# Mutations at the interface of a nanobody with a DUF1840 domain

The surface covered by the binder is made largely of β-strands and neighbouring loops, with aromatic and aliphatic side chains lying among charged ones. It belongs to a DUF1840 domain-containing protein from Betaproteobacteria, and the sequence used may represent just one domain. All structures and binding effects described here are computed, and none is measured.

Target sequence: MLVKFTSSTSGQIMMFAPVARQLLEIVGKDCNARGVITTEQLPDAIHRLREASADAKNPDHAEAVSPDENEDAKESVHVGLGQRAYPLIELLEWTRKEDGYVLWEASGDF

Starting nanobody sequence: QVQLVETGGGLVQPGGSLRLSCTASGFAVSNYDMTWYRQAPGKQRELVAVIRAEGNLKNYTDSVRGRFTISRDNTKNMVYLQMNSLKPEDTAVYYCNVPKNKSWGQGTQVTVSS

Predicted starting complex, target first:
């Protein structure tokens, strides 16, 4: 199932429902088939997503990285929350600059 | 020139219903996403509902989902907001708009009070 995020002032992005659910839960939204992140909510949404991405940006990798395990660390970074959140964060930031809102739409609740 | 005129507000008891109307001129409502916003005293204007140009899909803020319905009539160039199960926290001036338009109408006052 794909979820489409559409900015009122910018572009749109699509992602699979499991990724969208993870990001929307961080923002504090229920994953109904359709919803909105309003202009007033954009600053907090961006902050929450950036904070969650920073926490997941491999603090365990930095502490657990011994000289001998760089390959596993690189693979973990490629699937990290920051990579999944980045397209949505960017959409929200551009939308915030124009005082817009962001809708999401899917074929069903997810 | 784009103009949006809101009507249909009034005083209503909690649990009551109202239907707001928005008359648009200077553009066809069928070609744009159309929005309703509201502003309570001392608060910022907030989005309430959107009806998409594409597919007539409808989106609502969490606080009104299941109670409010946005619709439009392209032949009359009008947009509506049906408000059911009204609560005191719905008290505000209601505005319709189109994205990127910075020129707001006067709005229509909705007051929900026992």
């Amino acid at each position: 199932m794909l979820v489409k995020f559409t900015s009122s002032t910018s572009g749109q992005i699509m992602m699979f429902a499991p990724v969208a659910r993870q990001l929307l839960e961080i923002v504090g939204k229920d994953c109904n088939a359709r919803g909105v992140i309003t202009t007033e909510q954009l600053p907090d949404a961006i902050h929450r997503l950036r904070e969650a991405s920073a926490d997941a940006k491999n603090p365990d990798h930095a502490e657990a990285v011994s000289p001998d395990e760089n390959e596993d660390a690189k693979e973990s970074v490629h699937v990290g929350l920051g990579q999944r959140a980045y397209p949505l964060i960017e959409l929200l930031e551009w939308t915030r600059k124009e005082d817009g809102y962001v809708l999401w739409e899917a074929s069903g609740d997810f | 020139q784009v103009q949006l005129v809101e009507t249909g507000g009034g005083l209503v008891q909690p649990g009551g219903s109202l239907r707001l109307s928005c008359t648009a001129s200077g553009f066809a409502v069928s070609n744009y996403d159309m929005t309703w916003y509201r502003q309570a005293p001392g608060k910022q204007r907030e989005l309430v509902a959107v009806i998409r140009a594409e597919g007539n899909l409808k989106n609502y803020t969490d606080s009104v989902r299941g109670r409010f319905t946005i619709s439009r009539d392209n032949t009359k160039n009008m947009v509506y907001l049906q408000m059911n199960s009204l609560k005191p926290e719905d008290t505000a001036v209601y505005y319709c708009n189109v994205p990127k338009n910075k020129s707001w109408g006067q709005g229509t006052q909705v007051t929900v009070s026992s």

Residues are numbered sequentially along each chain, without an antibody numbering scheme. In the starting model, binder T35, L47, V50 and R52 lie against a patch formed by target V36, T38, Y101 and L103. Binder R52 and D62 form salt bridges with target E105 and K29, respectively. Each variant is made from the running best and compared with it.

## N59T

In this model, N59T appears to leave binding about the same. In the binder's CDR2, N59 hydrogen-bonds to the backbone of target G35 and touches L103. The shorter, branched threonine loses that bond but rests against G35, V36 and L103, perhaps an even exchange. The starting design remains the running best.

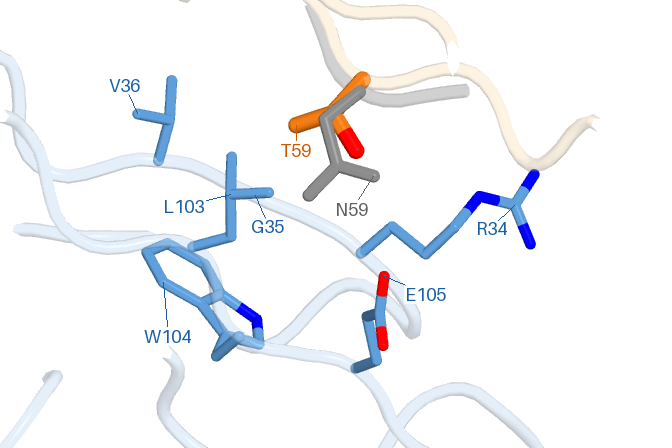
N59T near target G35, V36 and L103, with the old side chain gray, the new one orange and target residues blue. Throughout, dashed lines are the polar contacts of just the one model drawn; only those that persist from model to model count as bonds in the text.

## R52V

The predicted consequence of R52V is much weaker binding. This CDR2 arginine lies against target L103 and forms the salt bridge with E105. Valine has neither its reach nor its charge, and the variant cannot be placed reliably on the target.

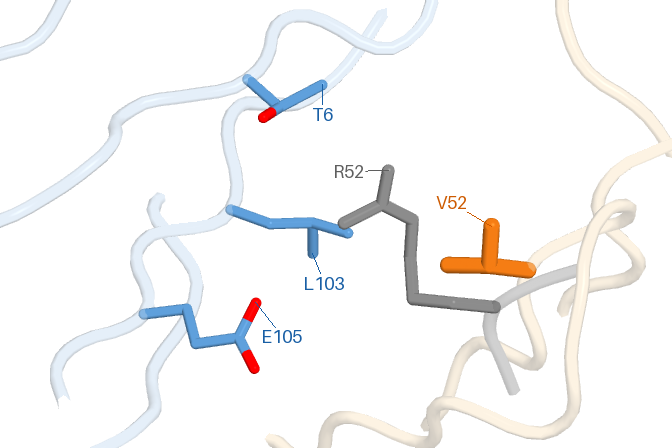
R52V with target T6, L103 and E105.

## V50L

For V50L, the computed verdict is destabilizing for binding. Binder V50, in CDR2, sits against target Y101 and L103, whereas leucine yields no dependable binding geometry. Since both are hydrophobic, the extra length or different branching may be the obstacle.

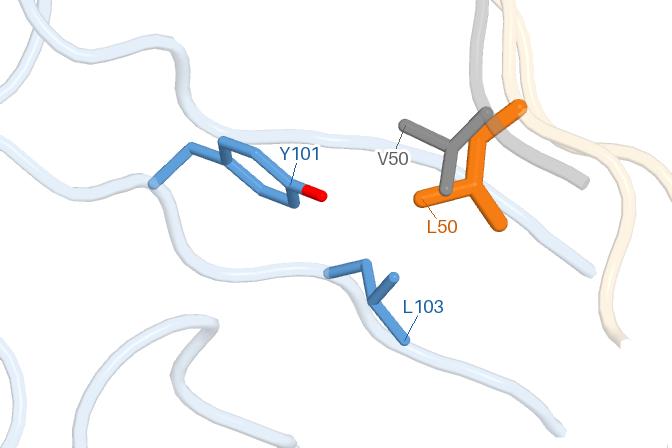
V50L beside target Y101 and L103.

## R52F

R52F appears to leave the modelled binder far worse at binding. Phenylalanine could in principle cover target L103, but it cannot replace the salt bridge to E105, and no convincing complex emerges. Hydrophobic bulk seems a poor substitute for arginine.

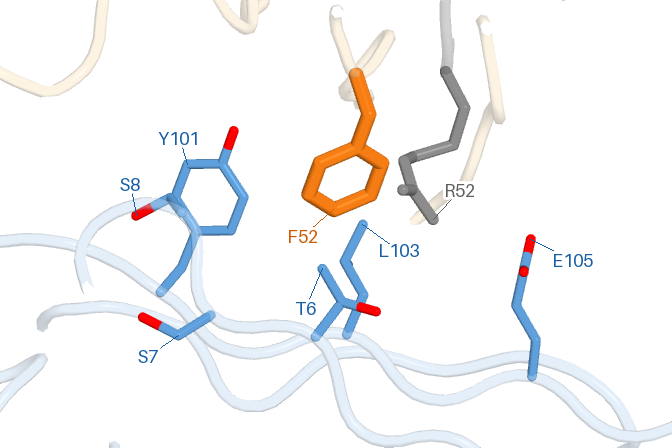
R52F with target T6, S7, S8, Y101, L103 and E105.

## L57F

With L57F, predicted binding worsens. The CDR2 leucine only grazes target R34 and E105. The aromatic ring settles against R34, but neighbouring binder K58 loses its backbone hydrogen bond to that residue, possibly a greater loss than the ring repays.

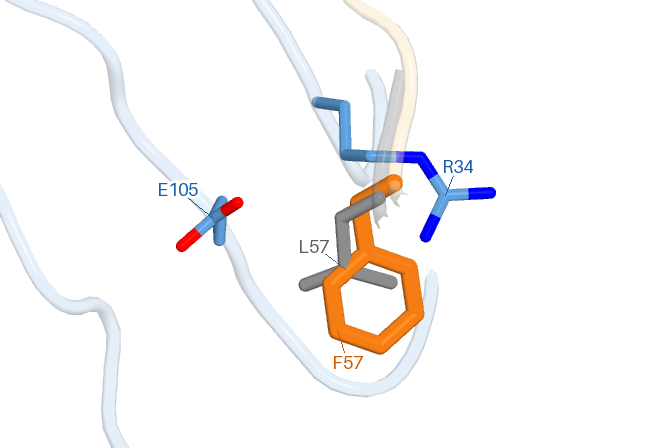
L57F near target R34 and E105.

## D33W

D33W is computed to destabilize the complex. Binder D33, in CDR1, has no persistent contact with the target, while tryptophan spreads across T6, S7, S8, Y101 and L103. The added contact brings no benefit, suggesting that aspartate contributes indirectly.

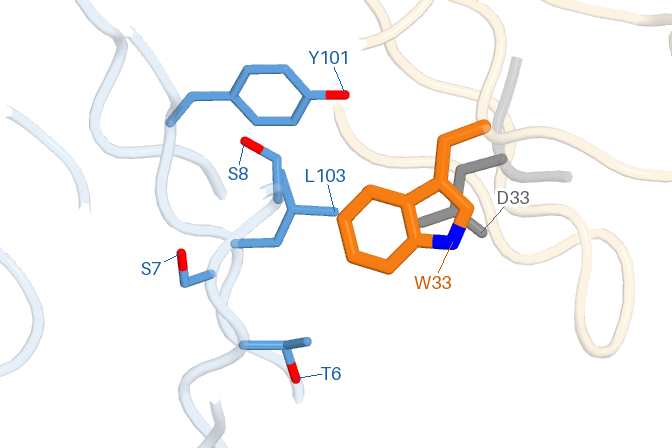
D33W with target T6, S7, S8, Y101 and L103.

## D33N

In this model, D33N also appears to weaken binding. Asparagine keeps the size of aspartate without its charge and just brushes target Y101, while binder K100, in CDR3, loses contact with target T9. The aspartate's charge may help organize the surrounding loops.

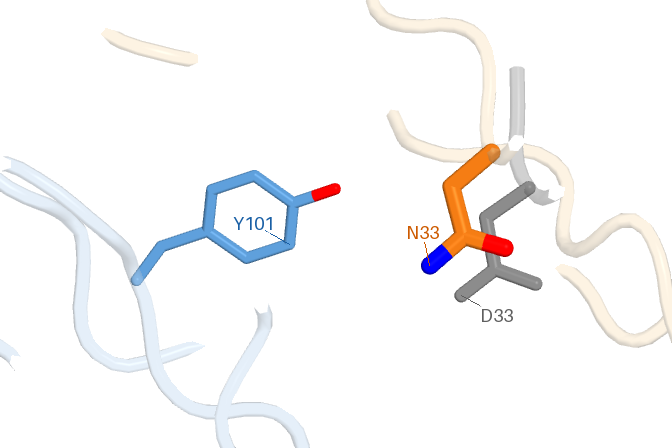
D33N beside target Y101.

## D33K

When D33K is introduced, predicted binding falls sharply. A long, positive side chain replaces one with no steady target contact, and the binding mode becomes uncertain. All three replacements fit a preference for negative charge here, although no target partner accounts for it.

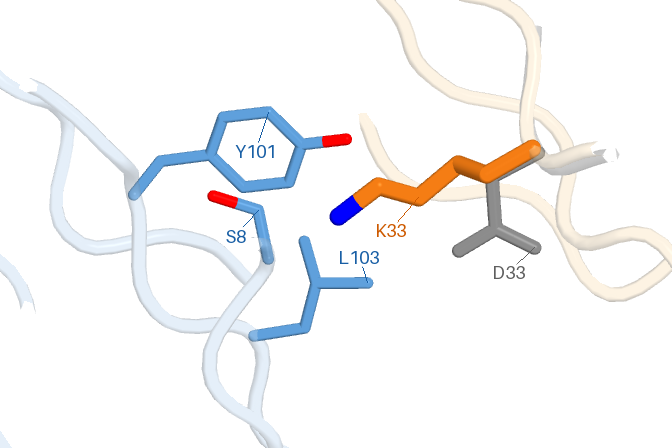
D33K laid onto the earlier design's pose, with target S8, Y101 and L103.

## K58P

The computed verdict on K58P is stabilizing for binding. Lysine and proline make the same backbone hydrogen bond to target R34, so the contacts do not explain the gain. Proline restricts backbone rotation and may hold CDR2 in a suitable shape. This variant becomes the running best.

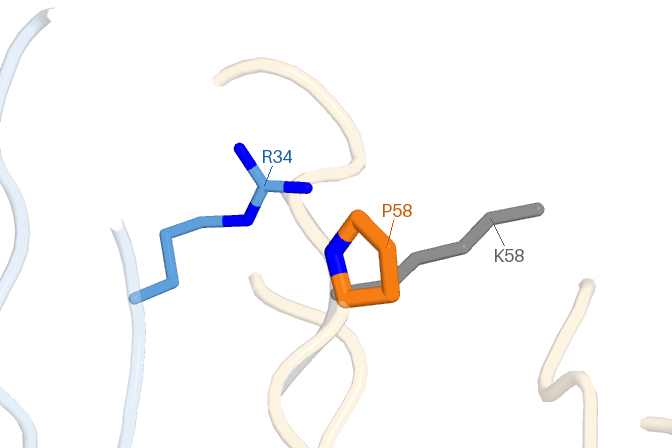
K58P next to target R34.

## N56G

N56G appears to leave the binder worse at binding in the model. Neither residue at this CDR2 position makes lasting contact with the target. The cause is therefore unclear, though glycine may make the loop too flexible.

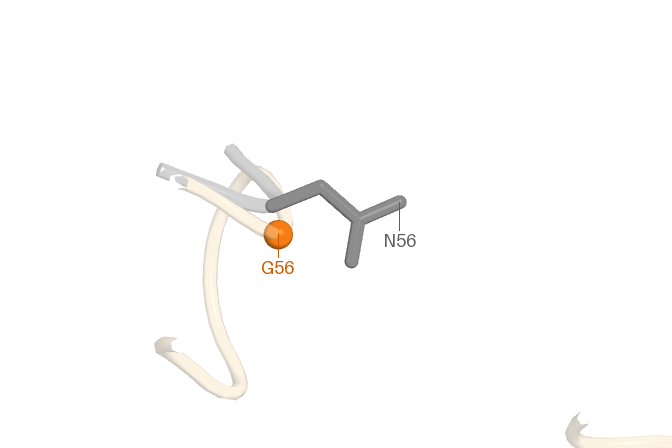
N56G, with no target residue close enough to be drawn.

## R52Q

The predicted effect of R52Q is weaker binding. Glutamine preserves the contact with target L103 but not the salt bridge to E105. In the binder's framework, E46 gains contact with target E40, and L47 gains a backbone hydrogen bond to E40 while leaving V36. These shifts apparently fail to compensate.

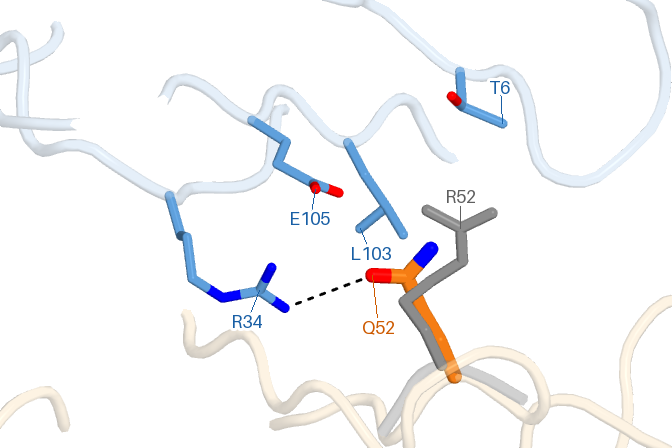
R52Q with target T6, R34, L103 and E105.

## P58I

P58I is computed to be strongly destabilizing. Proline supports the backbone hydrogen bond to target R34, whereas the isoleucine variant finds no trustworthy placement. Since lysine also supports that bond, the branched isoleucine may be particularly ill suited to the local backbone shape.

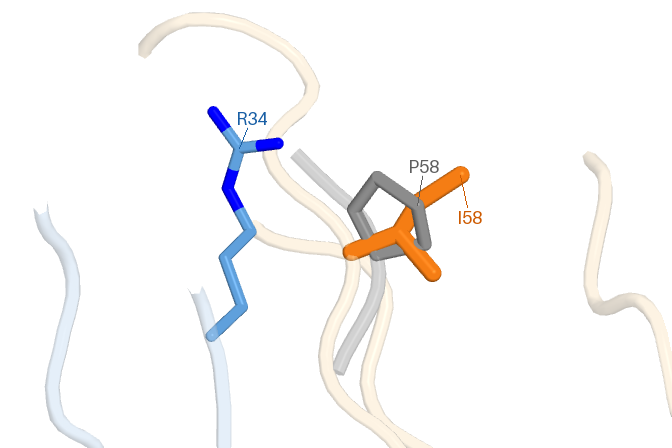
P58I next to target R34.

## P99L

In this model, P99L appears to make binding no better or worse. The CDR3 proline lies at the fringe of target S8 and Y101, and leucine makes fuller contact with S8. A small polar residue probably offers little reward for hydrophobic contact, and proline is retained.

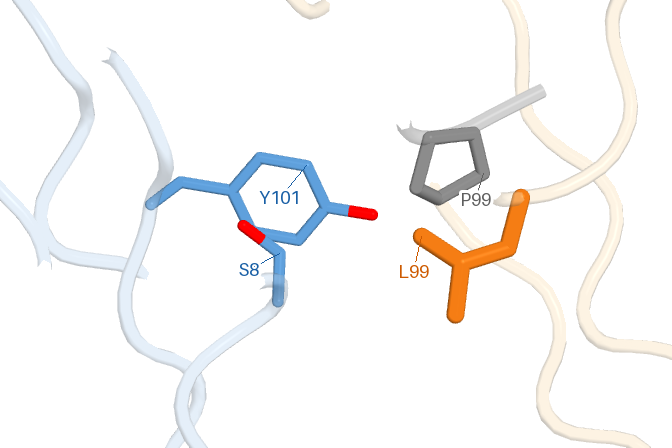
P99L near target S8 and Y101.

## R52K

With R52K, predicted binding deteriorates greatly. Lysine keeps both the L103 contact and the E105 salt bridge, but brings its charge close to target K4. Repulsion may contribute, though the contacts scarcely explain why it fares worse than glutamine. The four replacements suggest that arginine's particular reach and flat guanidinium group matter beyond charge alone.

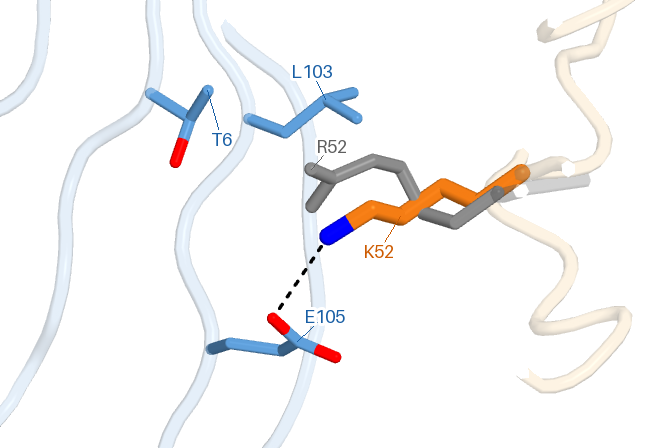
R52K with target T6, L103 and E105.

## L57P

L57P is computed to be neutral for binding. Proline rests against target R34, which leucine only skims, and binder P58 loses its backbone bond to R34. Unlike with phenylalanine, new hydrogen bonds appear, from binder N56 to target E105 and from binder N59 to the backbone of target W104. These may offset the loss, and the running best is unchanged.

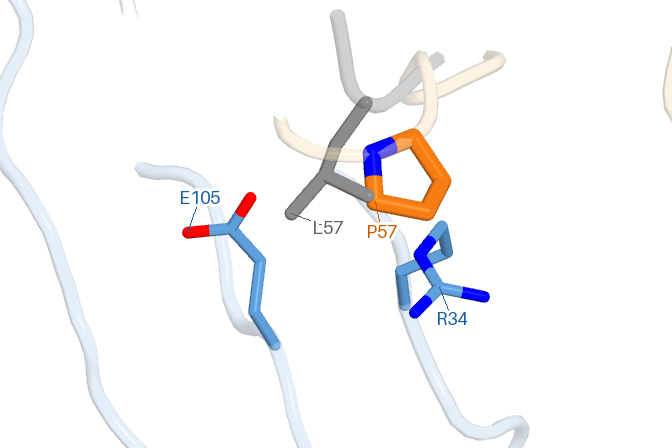
L57P near target R34 and E105.

## T35V

T35V appears to reduce binding in this model. Threonine and valine are nearly the same shape, and both meet target Y101 from CDR1. The contacts leave the decline unexplained, but the threonine hydroxyl may have a structural role within the binder.

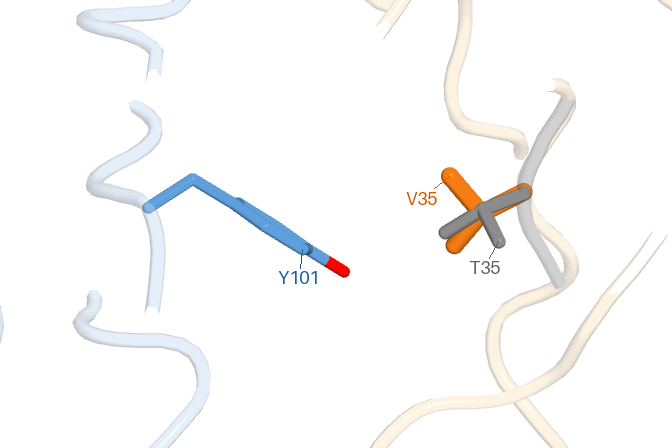
T35V beside target Y101.

## P99K

Under P99K, predicted binding holds about level. In place of proline's glancing contacts, lysine hydrogen-bonds to the backbone of target S8, while binder L47 loses contact with target V36. Position 99 seems tolerant, and the mutation is not carried forward.

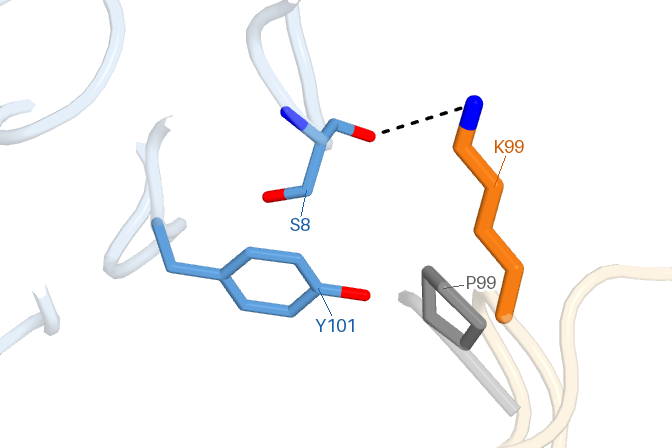
P99K near target S8 and Y101.

## N59T

Made now with P58 in place, N59T is computed to stabilize binding. Asparagine here touches target R34 and L103 and hydrogen-bonds to the backbone of G35. Threonine gives up the bond and fits against R34, G35, V36 and L103. Because the same mutation is neutral beside K58, proline may position it more favorably. This variant becomes the running best.

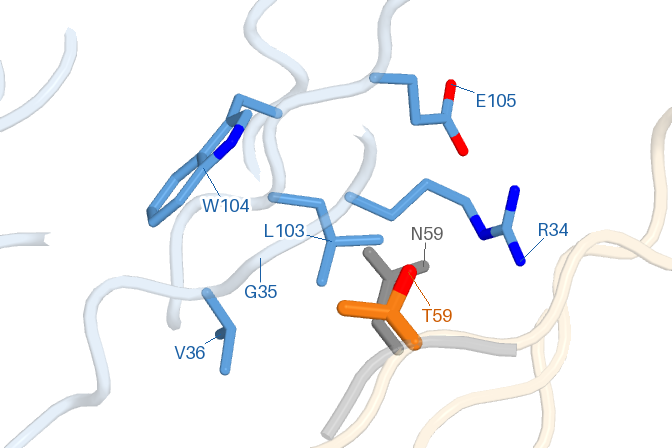
N59T with target R34, G35, V36, L103, W104 and E105.

## The final design and the target's preferences

The best design overall carries K58P and N59T. It is predicted to bind far better than the start, although its interface is modelled with only moderate confidence.

Final nanobody sequence: QVQLVETGGGLVQPGGSLRLSCTASGFAVSNYDMTWYRQAPGKQRELVAVIRAEGNLPTYTDSVRGRFTISRDNTKNMVYLQMNSLKPEDTAVYYCNVPKNKSWGQGTQVTVSS

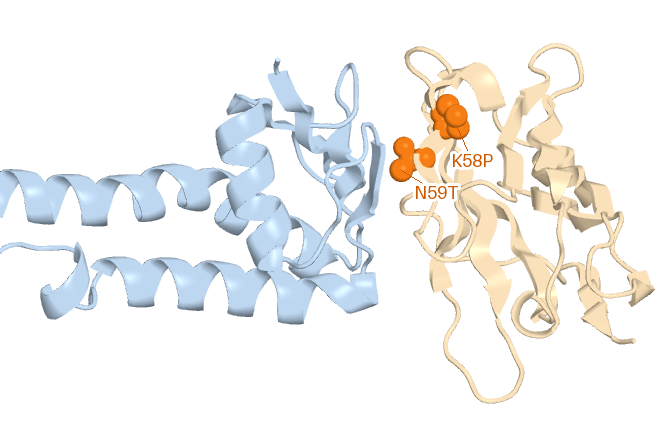
The final complex, with the target pale blue, the binder pale orange and the side chains that differ from the start as orange spheres.

The predictions favor modestly sized side chains over the target's V36, Y101 and L103 patch: threonine at binder position 35, valine at 50 and threonine at 59, the last paired with proline at 58 along target R34. They favor arginine at 52 to reach across L103 to E105, even though it too lies near K4 in the final model. Binder L47 on the same patch, D62 at target K29, R65 at N32 and R34, and K100 at T9 complete the interface, but none is tested by mutation.

The predictions also favor keeping binder D33 and N56, despite their lack of steady target contacts. They count against added bulk at 50 and 57, isoleucine at 58, valine at 35 and every replacement tried for R52, while position 99 allows some freedom. On this surface, a suitable side-chain fit and CDR2 shape appear to matter more than simply adding contacts.